# A nanobody against a Nocardiaceae MarR family regulator

A glutamate on a helix, directly after a proline and surrounded by binder side chains, sat at the centre of the site. It belonged to the target, a MarR family transcriptional regulator from Nocardiaceae, of which the sequence below may be a single domain. The binder was a nanobody (VHH). All structures and binding effects here are computed estimates that await experimental confirmation.

Target sequence: MRVTLQSTGDAPAPEVWERYMDPTVWKTWAPQIMGVEYRGERLDSDTSGRVLGPFGVPIDFEVHSVDEHSWTWAWSAWFQNRAIGVDLTHGVVSRPSGTRAWITIDGPLPLVLPYLPIAKFALGRLCAQ

Starting nanobody: QVQLQESGGGLVQAGGSLRLSCAVSGIISRFKFFYWYRQAPGKQRELVAIITKYGGTGYADSAKGRFTISRDNTKNTVYLQMDNLKPEDTAVYYCNARRGKRDYWGQGTQVTVSS

Modelled complex:
Amino acid sequence: MRVTLQSTGDAPAPEVWERYMDPTVWKTWAPQIMGVEYRGERLDSDTSGRVLGPFGVPIDFEVHSVDEHSWTWAWSAWFQNRAIGVDLTHGVVSRPSGTRAWITIDGPLPLVLPYLPIAKFALGRLCAQ
Amino acid sequence: QVQLQESGGGLVQAGGSLRLSCAVSGIISRFKFFYWYRQAPGKQRELVAIITKYGGTGYADSAKGRFTISRDNTKNTVYLQMDNLKPEDTAVYYCNARRGKRDYWGQGTQVTVSS
């Protein structure tokens, strides 16, 4: 199942991009994230980490690409093994007054479908001032 | 305590250029974001440009293609290069930085563009 969501908000696009690039602030806009374990100050291609979900459930991840010129990045996240996981791509686009952010989620229907409302809510918070 | 001081404003004819400077009394590499705002008489303060510590930039549509924000970490200074100035660019220009919940503003510099 592959789904693309988008949201808009008043935050300037460079601020929104930095919110993606700094895992220490993910919990401030993504309500499903309780914490992040990541080596480094900034997301980079071919790196790995761990998101702590609700109740401390560990979700491992791998960052595949970060493109500072197009403001796009891609990663995979999974529980225990990669079959219980999704592939994600994100982008940030400047608007005359703020930002549009999008996410493409690709994975098994039972994982993707329940996540859509949470992802949409988080995307809105990501773009808010 | 961090202090911001703008300079480089003045009177210029339409089509001219000015370079604004924002001198920071601390180490600017500790701030993720610096902003230039402007406020014309009777109007709300508006964002003109933003720069991140990693070099990412954003501009208001009214400034795109004419204004360039930059930073020099060794001089602890943020710049706004303004080219092809128009009378509607007339405003007080403010440098702004944020760190946590603290919001730091300069006192502003007047830019006046005559037709």
């Amino acid at each position: 199942m592959r789904v693309t969501l988008q949201s808009t908000g008043d935050a300037p696009a460079p601020e929104v991009w930095e919110r993606y690039m700094d895992p220490t602030v993910w919990k401030t806009w993504a309500p499903q994230i309780m914490g992040v374990e990541y080596r480094g100050e900034r997301l980079d291609s071919d790196t790995s980490g761990r998101v702590l979900g609700p109740f401390g459930v560990p979700i491992d991840f791998e960052v595949h690409s970060v493109d500072e010129h197009s403001w796009t990045w891609a990663w995979s996240a999974w529980f225990q093994n990669r079959a219980i996981g999704v592939d994600l791509t994100h982008g940030v686009v400047s608007r005359p007054s703020g930002t549009r952010a999008w996410i493409t989620i690709d994975g098994p229907l039972p994982l993707v479908l329940p996540y859509l409302p949470i992802a949409k809510f988080a995307l809105g918070r990501l773009c808010a001032q | 305590q961090v202090q911001l001081q703008e300079s480089g404003g003045g009177l210029v004819q339409a089509g001219g250029s000015l370079r604004l400077s924002c001198a920071v009394s601390g180490i600017i590499s500790r701030f993720k974001f610096f902003y230039w705002y402007r406020q014309a008489p009777g109007k709300q303060r508006e964002l003109v440009a933003i720069i991140t510590k990693y070099g990412g930039t954003g501009y208001a549509d009214s400034a795109k293609g004419r204004f360039t924000i930059s930073r020099d970490n060794t001089k602890n200074t943020v710049y706004l290069q303004m080219d092809n100035l128009k009378p509607e660019d007339t405003a007080v220009y403010y440098c702004n930085a944020r760190r946590g919940k603290r919001d730091y503003w300069g006192q502003g510099t007047q830019v006046t563009v005559s037709s």

Numbering runs sequentially along each chain and follows no antibody scheme. The central glutamate was target E15, met by F33 and Y35 of the binder's CDR1 and I50 of its CDR2. The site also included the target's nonpolar P12 and P14, acidic E18 and D22, and basic R42. Each step made one replacement in the working design, meaning the best design up to that point.

## 1. I50R

Binder I50, in CDR2, rested against target P12, P14 and E15 and was replaced by arginine. With I50R, predicted binding weakened sharply, and isoleucine stayed. The variant could not be placed reliably on the target. Although E15 offered an opposite charge, the proline rings probably suited a compact hydrophobic side chain better than a long, charged one.

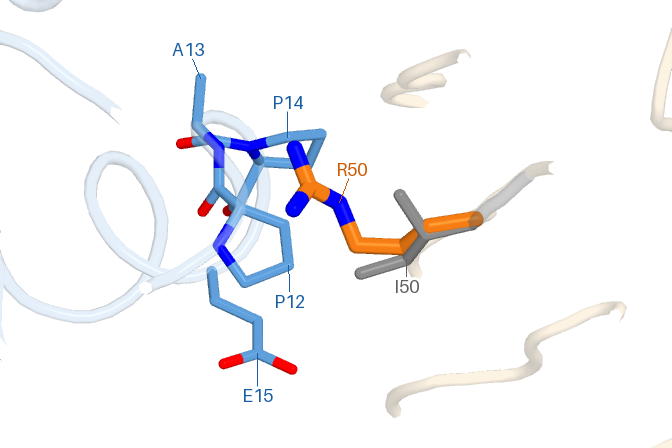
I50R laid onto the earlier pose, with the old side chain gray, the new one orange, and target P12, A13, P14 and E15 blue. Dashes in these pictures mark polar contacts in a single prediction; only those that persist from model to model count as bonds in the text.

## 2. G58V

Valine replaced binder G58, a CDR2 residue that only grazed target P14. Recognition of the target was predicted to deteriorate greatly should G58V be made, so it was dropped. No dependable model of the complex emerged. Valine branches close to the backbone and has no polar side-chain group, and either feature may have fitted poorly here.

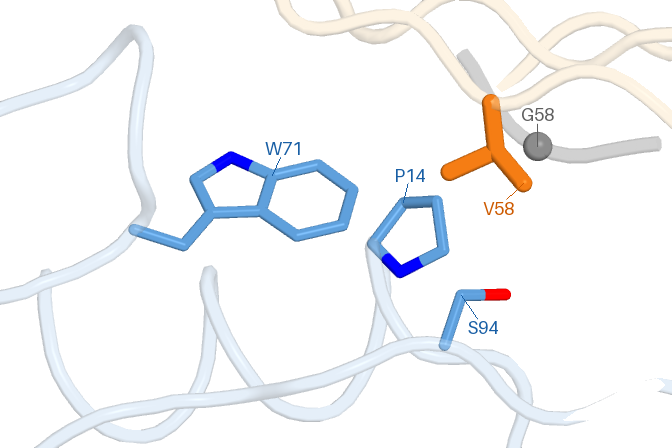
G58V with target P14, W71 and S94.

## 3. Y54R

Binder Y54, in CDR2, lay against target E18 and R42 and was changed to arginine. Modelled binding by the Y54R variant trailed far behind that of the working design, which kept its tyrosine. The variant's position on the target was uncertain. Arginine could in principle pair with E18, but it removed the aromatic ring and may have been repelled by R42.

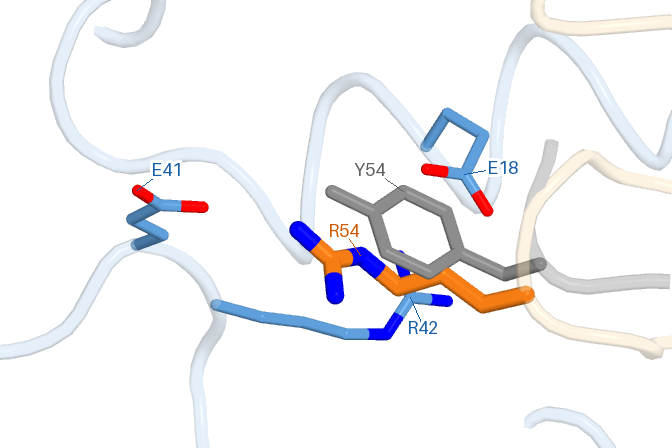
Y54R with target E18, E41 and R42.

## 4. Y35F

Binder Y35, in CDR1, both packed against target E15 and hydrogen-bonded to it. Phenylalanine removed only its hydroxyl. With Y35F, computed binding weakened severely, and the replacement was discarded.

F35 hardly reached E15, and binder I50 lost its own contact with that glutamate. Since the ring was preserved, the hydroxyl was the likely difference. By donating a hydrogen bond to the carboxylate, it may have held E15 where neighbouring side chains could pack around it.

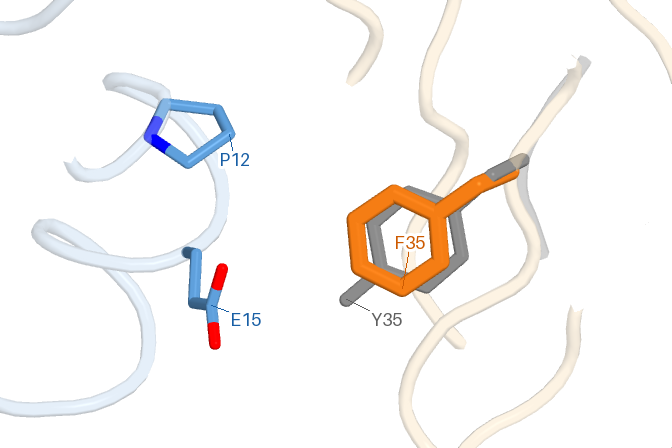
Y35F with target P12 and E15.

## 5. T52M

Methionine took the place of binder T52, which sat in CDR2 against target P14 and E18. Recognition was expected to deteriorate markedly with T52M, and threonine remained. The prediction gave no trustworthy arrangement of the two proteins. A long side chain may simply have lacked room so close to the target helix.

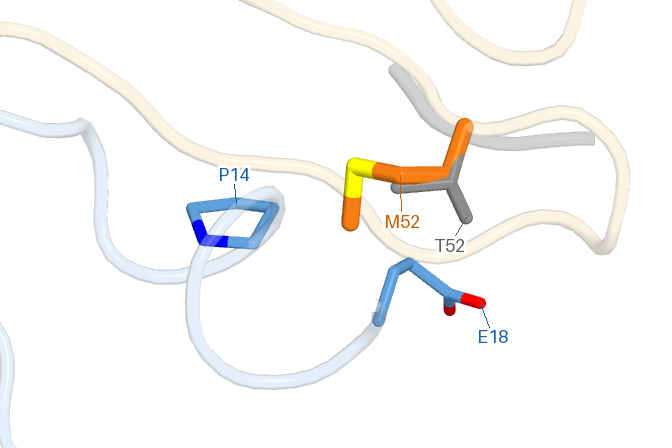
T52M laid onto the earlier pose, with target P14 and E18.

## 6. Y54D

This step exchanged binder Y54, whose ring touched target E18 and R42, for aspartate. Predicted binding by the Y54D variant fell far short of the working design's, and it was set aside. Its contacts could not be established. Both charges had now fared badly here, suggesting that a mixed acidic and basic patch favored a broad, neutral ring.

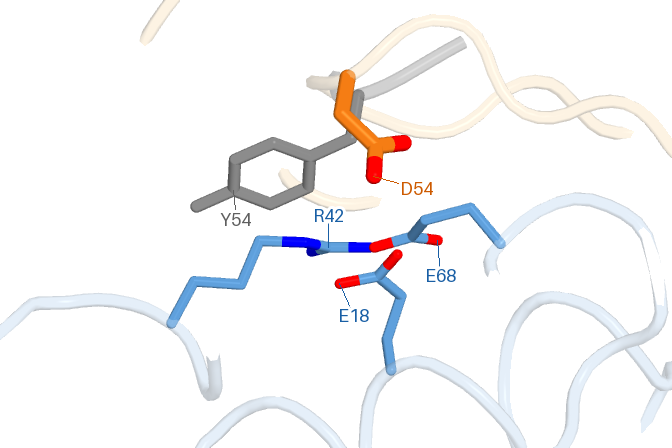
Y54D laid onto the earlier pose, with target E18, R42 and E68.

## 7. G58D

Aspartate replaced binder G58, the CDR2 glycine in marginal contact with target P14. With G58D, predicted binding improved, and the variant became the working design.

D58 packed against P14 and formed a hydrogen bond to S94, on a target strand. The position evidently had room for a side chain, so size alone was unlikely to explain the valine result. Aspartate branches farther from the backbone and can accept a hydrogen bond from a serine hydroxyl, which probably made it the better match.

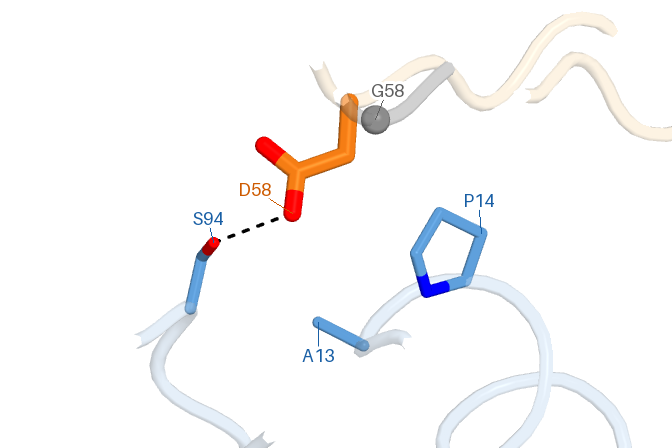
G58D with target A13, P14 and S94.

## 8. Y54R

With D58 in place, arginine was tried again at binder Y54, which still leaned on target E18 and R42. Recognition was predicted to deteriorate steeply should Y54R be made, and tyrosine was retained. Once more, no well-defined complex resulted. The new bond to target S94 apparently could not make up for losing the ring.

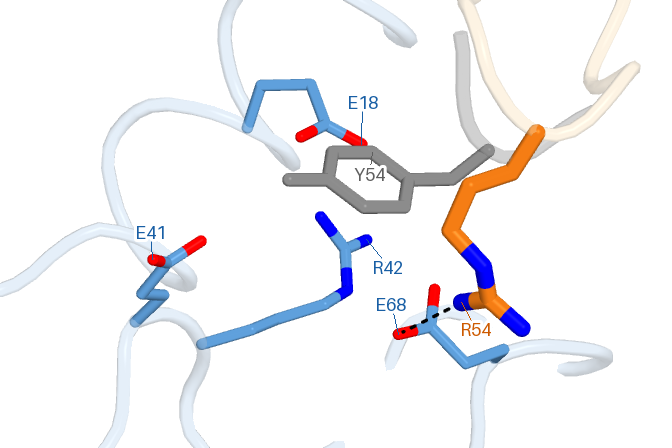
Y54R with target E18, E41, R42 and E68.

## 9. F33A

Binder F33, in CDR1, covered target E15 and E18 and was cut back to alanine. Computed binding by the F33A variant lagged far behind that of the working design, so it went no further. A33 made no lasting contact with the target. A methyl group was probably too short to reach the nonpolar stems of the glutamates, which can give an aromatic ring a surface to rest on.

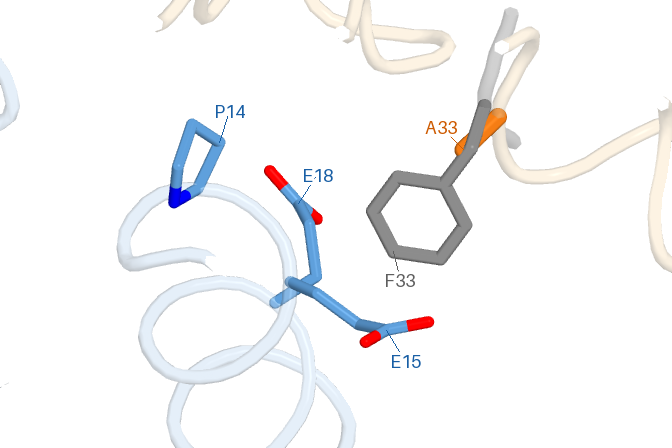
F33A with target P14, E15 and E18.

## 10. F33N

The same binder ring, lying over target E15 and E18, was next replaced by asparagine. With F33N, modelled binding weakened greatly, and phenylalanine stayed. The variant had no convincing placement. An amide can hydrogen-bond to glutamate, but this result and the alanine one suggested that the position depended on a large packing surface.

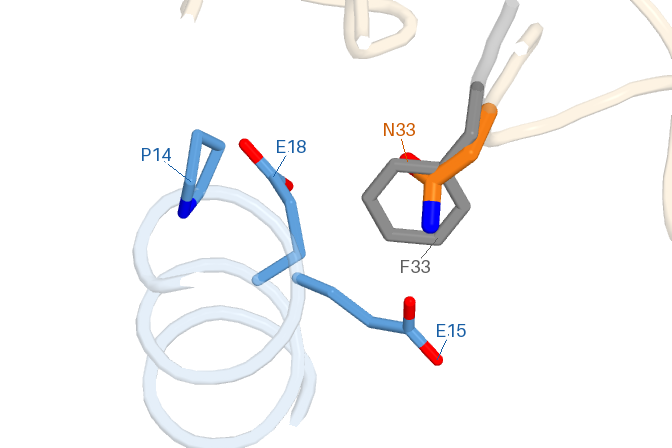
F33N with target P14, E15 and E18.

## 11. Y35I

Isoleucine replaced binder Y35, the CDR1 hydrogen-bond partner of target E15. Recognition was expected to deteriorate badly with Y35I, and the working design was unchanged. How the variant would sit remained unresolved. Like phenylalanine, isoleucine lacks a hydroxyl, which supported the inference that hydrophobic bulk was not enough beside E15.

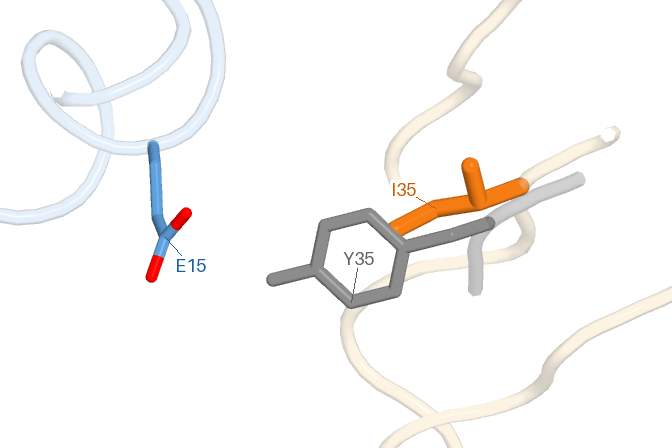
Y35I with target E15.

## 12. G56N

Binder G56, in CDR2, had no persistent contact with the target and was changed to asparagine. Predicted binding by the G56N variant surpassed that of the working design, and N56 was carried forward alongside D58.

N56 hydrogen-bonded to target E68 and W71 and also packed against the tryptophan. An amide can both donate and accept hydrogen bonds, which suited this mixed surface. As at position 58, the gain probably came from extending the interface where glycine had contributed little.

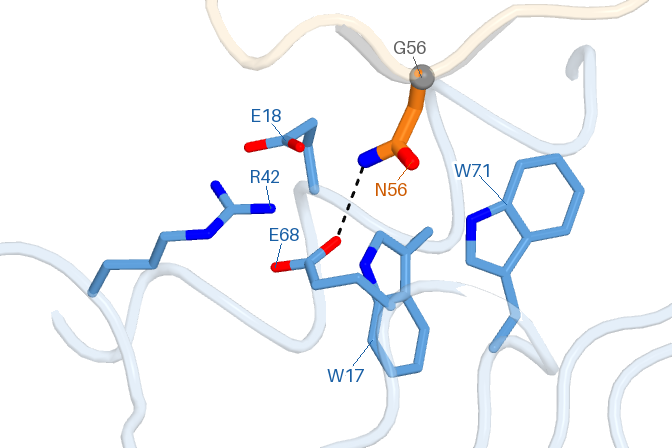
G56N with target W17, E18, R42, E68 and W71.

## 13. K32R

Binder K32, in CDR1, formed a salt bridge with target D22 and was replaced by arginine. With K32R, predicted binding weakened, though less than in the earlier losses, and lysine was kept. R32 formed salt bridges with both E18 and D22, so the contacts did not explain the decline.

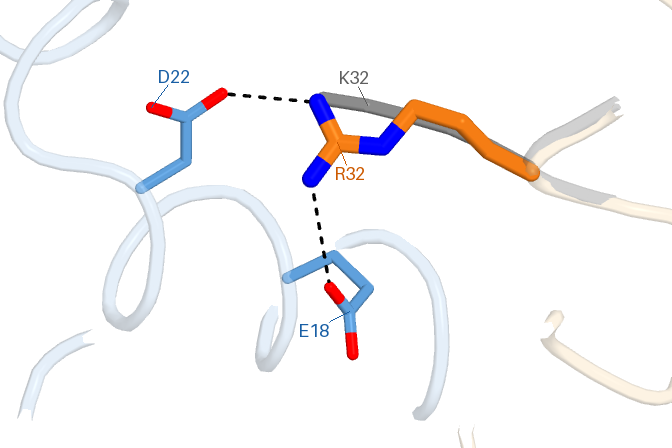
K32R with target E18 and D22.

## 14. K32N

Asparagine then replaced binder K32, the charged partner of target D22. Recognition was computed to deteriorate sharply should K32N be made, and it was not adopted. N32 held no stable contact with the target. Shorter than lysine and uncharged, it gave up the salt bridge, which probably explained why it cost more than arginine had.

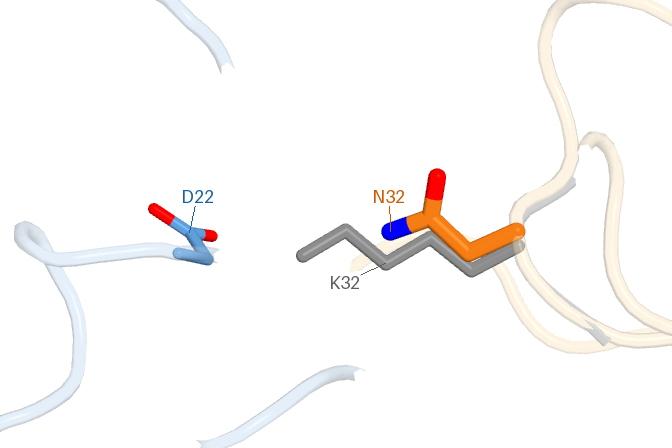
K32N with target D22.

## 15. I50N

Binder I50, which at this stage packed against target P12 and P14, was changed to asparagine. Modelled binding by the I50N variant trailed that of the working design by a wide margin, and isoleucine remained. No reliable binding geometry was found. Asparagine is close to isoleucine in size, so, taken with the arginine result, this pointed to polarity as the likely problem beside the prolines.

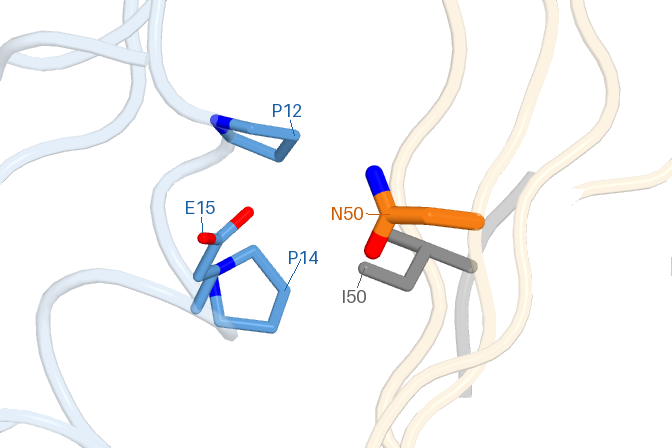
I50N with target P12, P14 and E15.

## 16. F33R

Arginine took the place of binder F33, the CDR1 ring against target E15 and E18. With F33R, predicted binding weakened heavily, and the replacement was rejected. The model left the variant's orientation in doubt. Even a charge complementary to the glutamates seemed unable to substitute for the ring's packing.

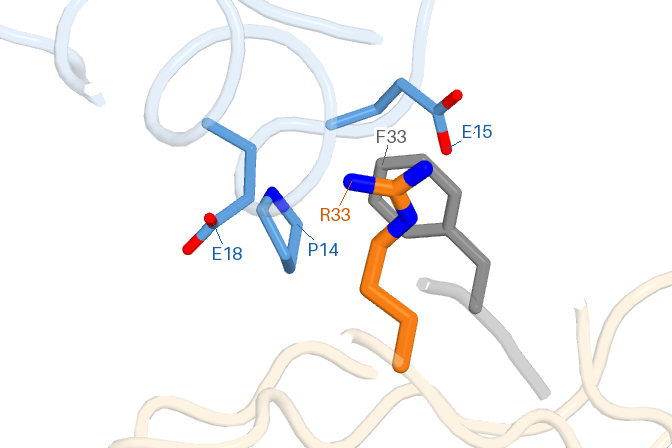
F33R with target P14, E15 and E18.

## 17. T52S

Binder T52, by now packing only against target P14, was replaced by serine, which keeps the hydroxyl and lacks the methyl group. Recognition was predicted to improve should T52S be made, and it joined the working design.

S52 itself only brushed target E18, but binder F33 gained contact with P14 and binder I50 regained it with E15. The smaller residue may have let its neighbours settle closer to the helix. That reading also fitted the large loss with bulky methionine.

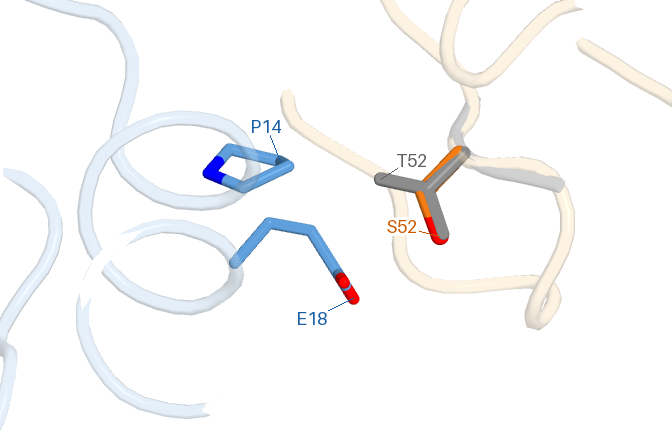
T52S with target P14 and E18.

## The resulting design

The best design overall combined T52S, G56N and G58D, all in CDR2. Its predicted binding was far better than the starting nanobody's, and its interface was modelled with confidence.

Final nanobody: QVQLQESGGGLVQAGGSLRLSCAVSGIISRFKFFYWYRQAPGKQRELVAIISKYGNTDYADSAKGRFTISRDNTKNTVYLQMDNLKPEDTAVYYCNARRGKRDYWGQGTQVTVSS

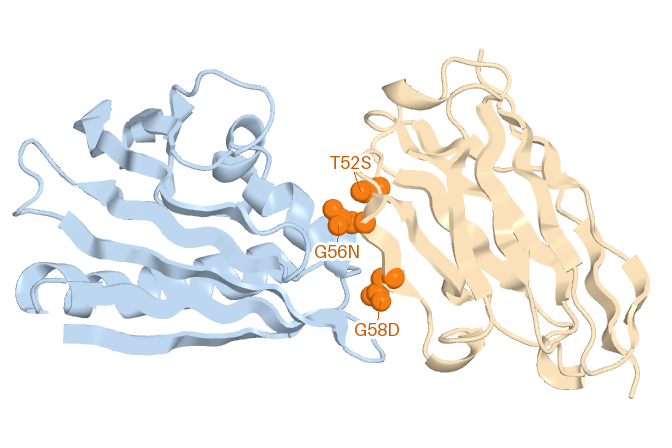
The whole final complex, with the target pale blue, the binder pale orange, and the side chains introduced by T52S, G56N and G58D as orange spheres.

## What this target wants from a binder

The predictions favored aromatic and hydrophobic side chains at the centre of the site, despite its acidity. On the binder, that meant F33 over target P14, E15 and E18, I50 against P12, P14 and E15, and Y54 across E18 and R42. At binder position 35, they favored tyrosine, with its hydroxyl bonded to E15.

Around that core, they favored well-placed polar groups: binder K32 paired with target D22, N56 with E68 and W71, and D58 with S94. A small serine did best at position 52. In the final model, binder framework residues L47 and D61 also touched target P12 and P96, respectively, and R98 of CDR3 formed a salt bridge with E15. These were never varied, so their importance remained untested.

The predictions disfavored trading the central packing residues for arginine or smaller polar residues, shrinking F33, losing the Y35 hydroxyl, and replacing K32, even with arginine. They also went against methionine at position 52 and valine at 58. Every predicted gain left the aromatic core and I50 in place and adjusted a small CDR2 residue nearby.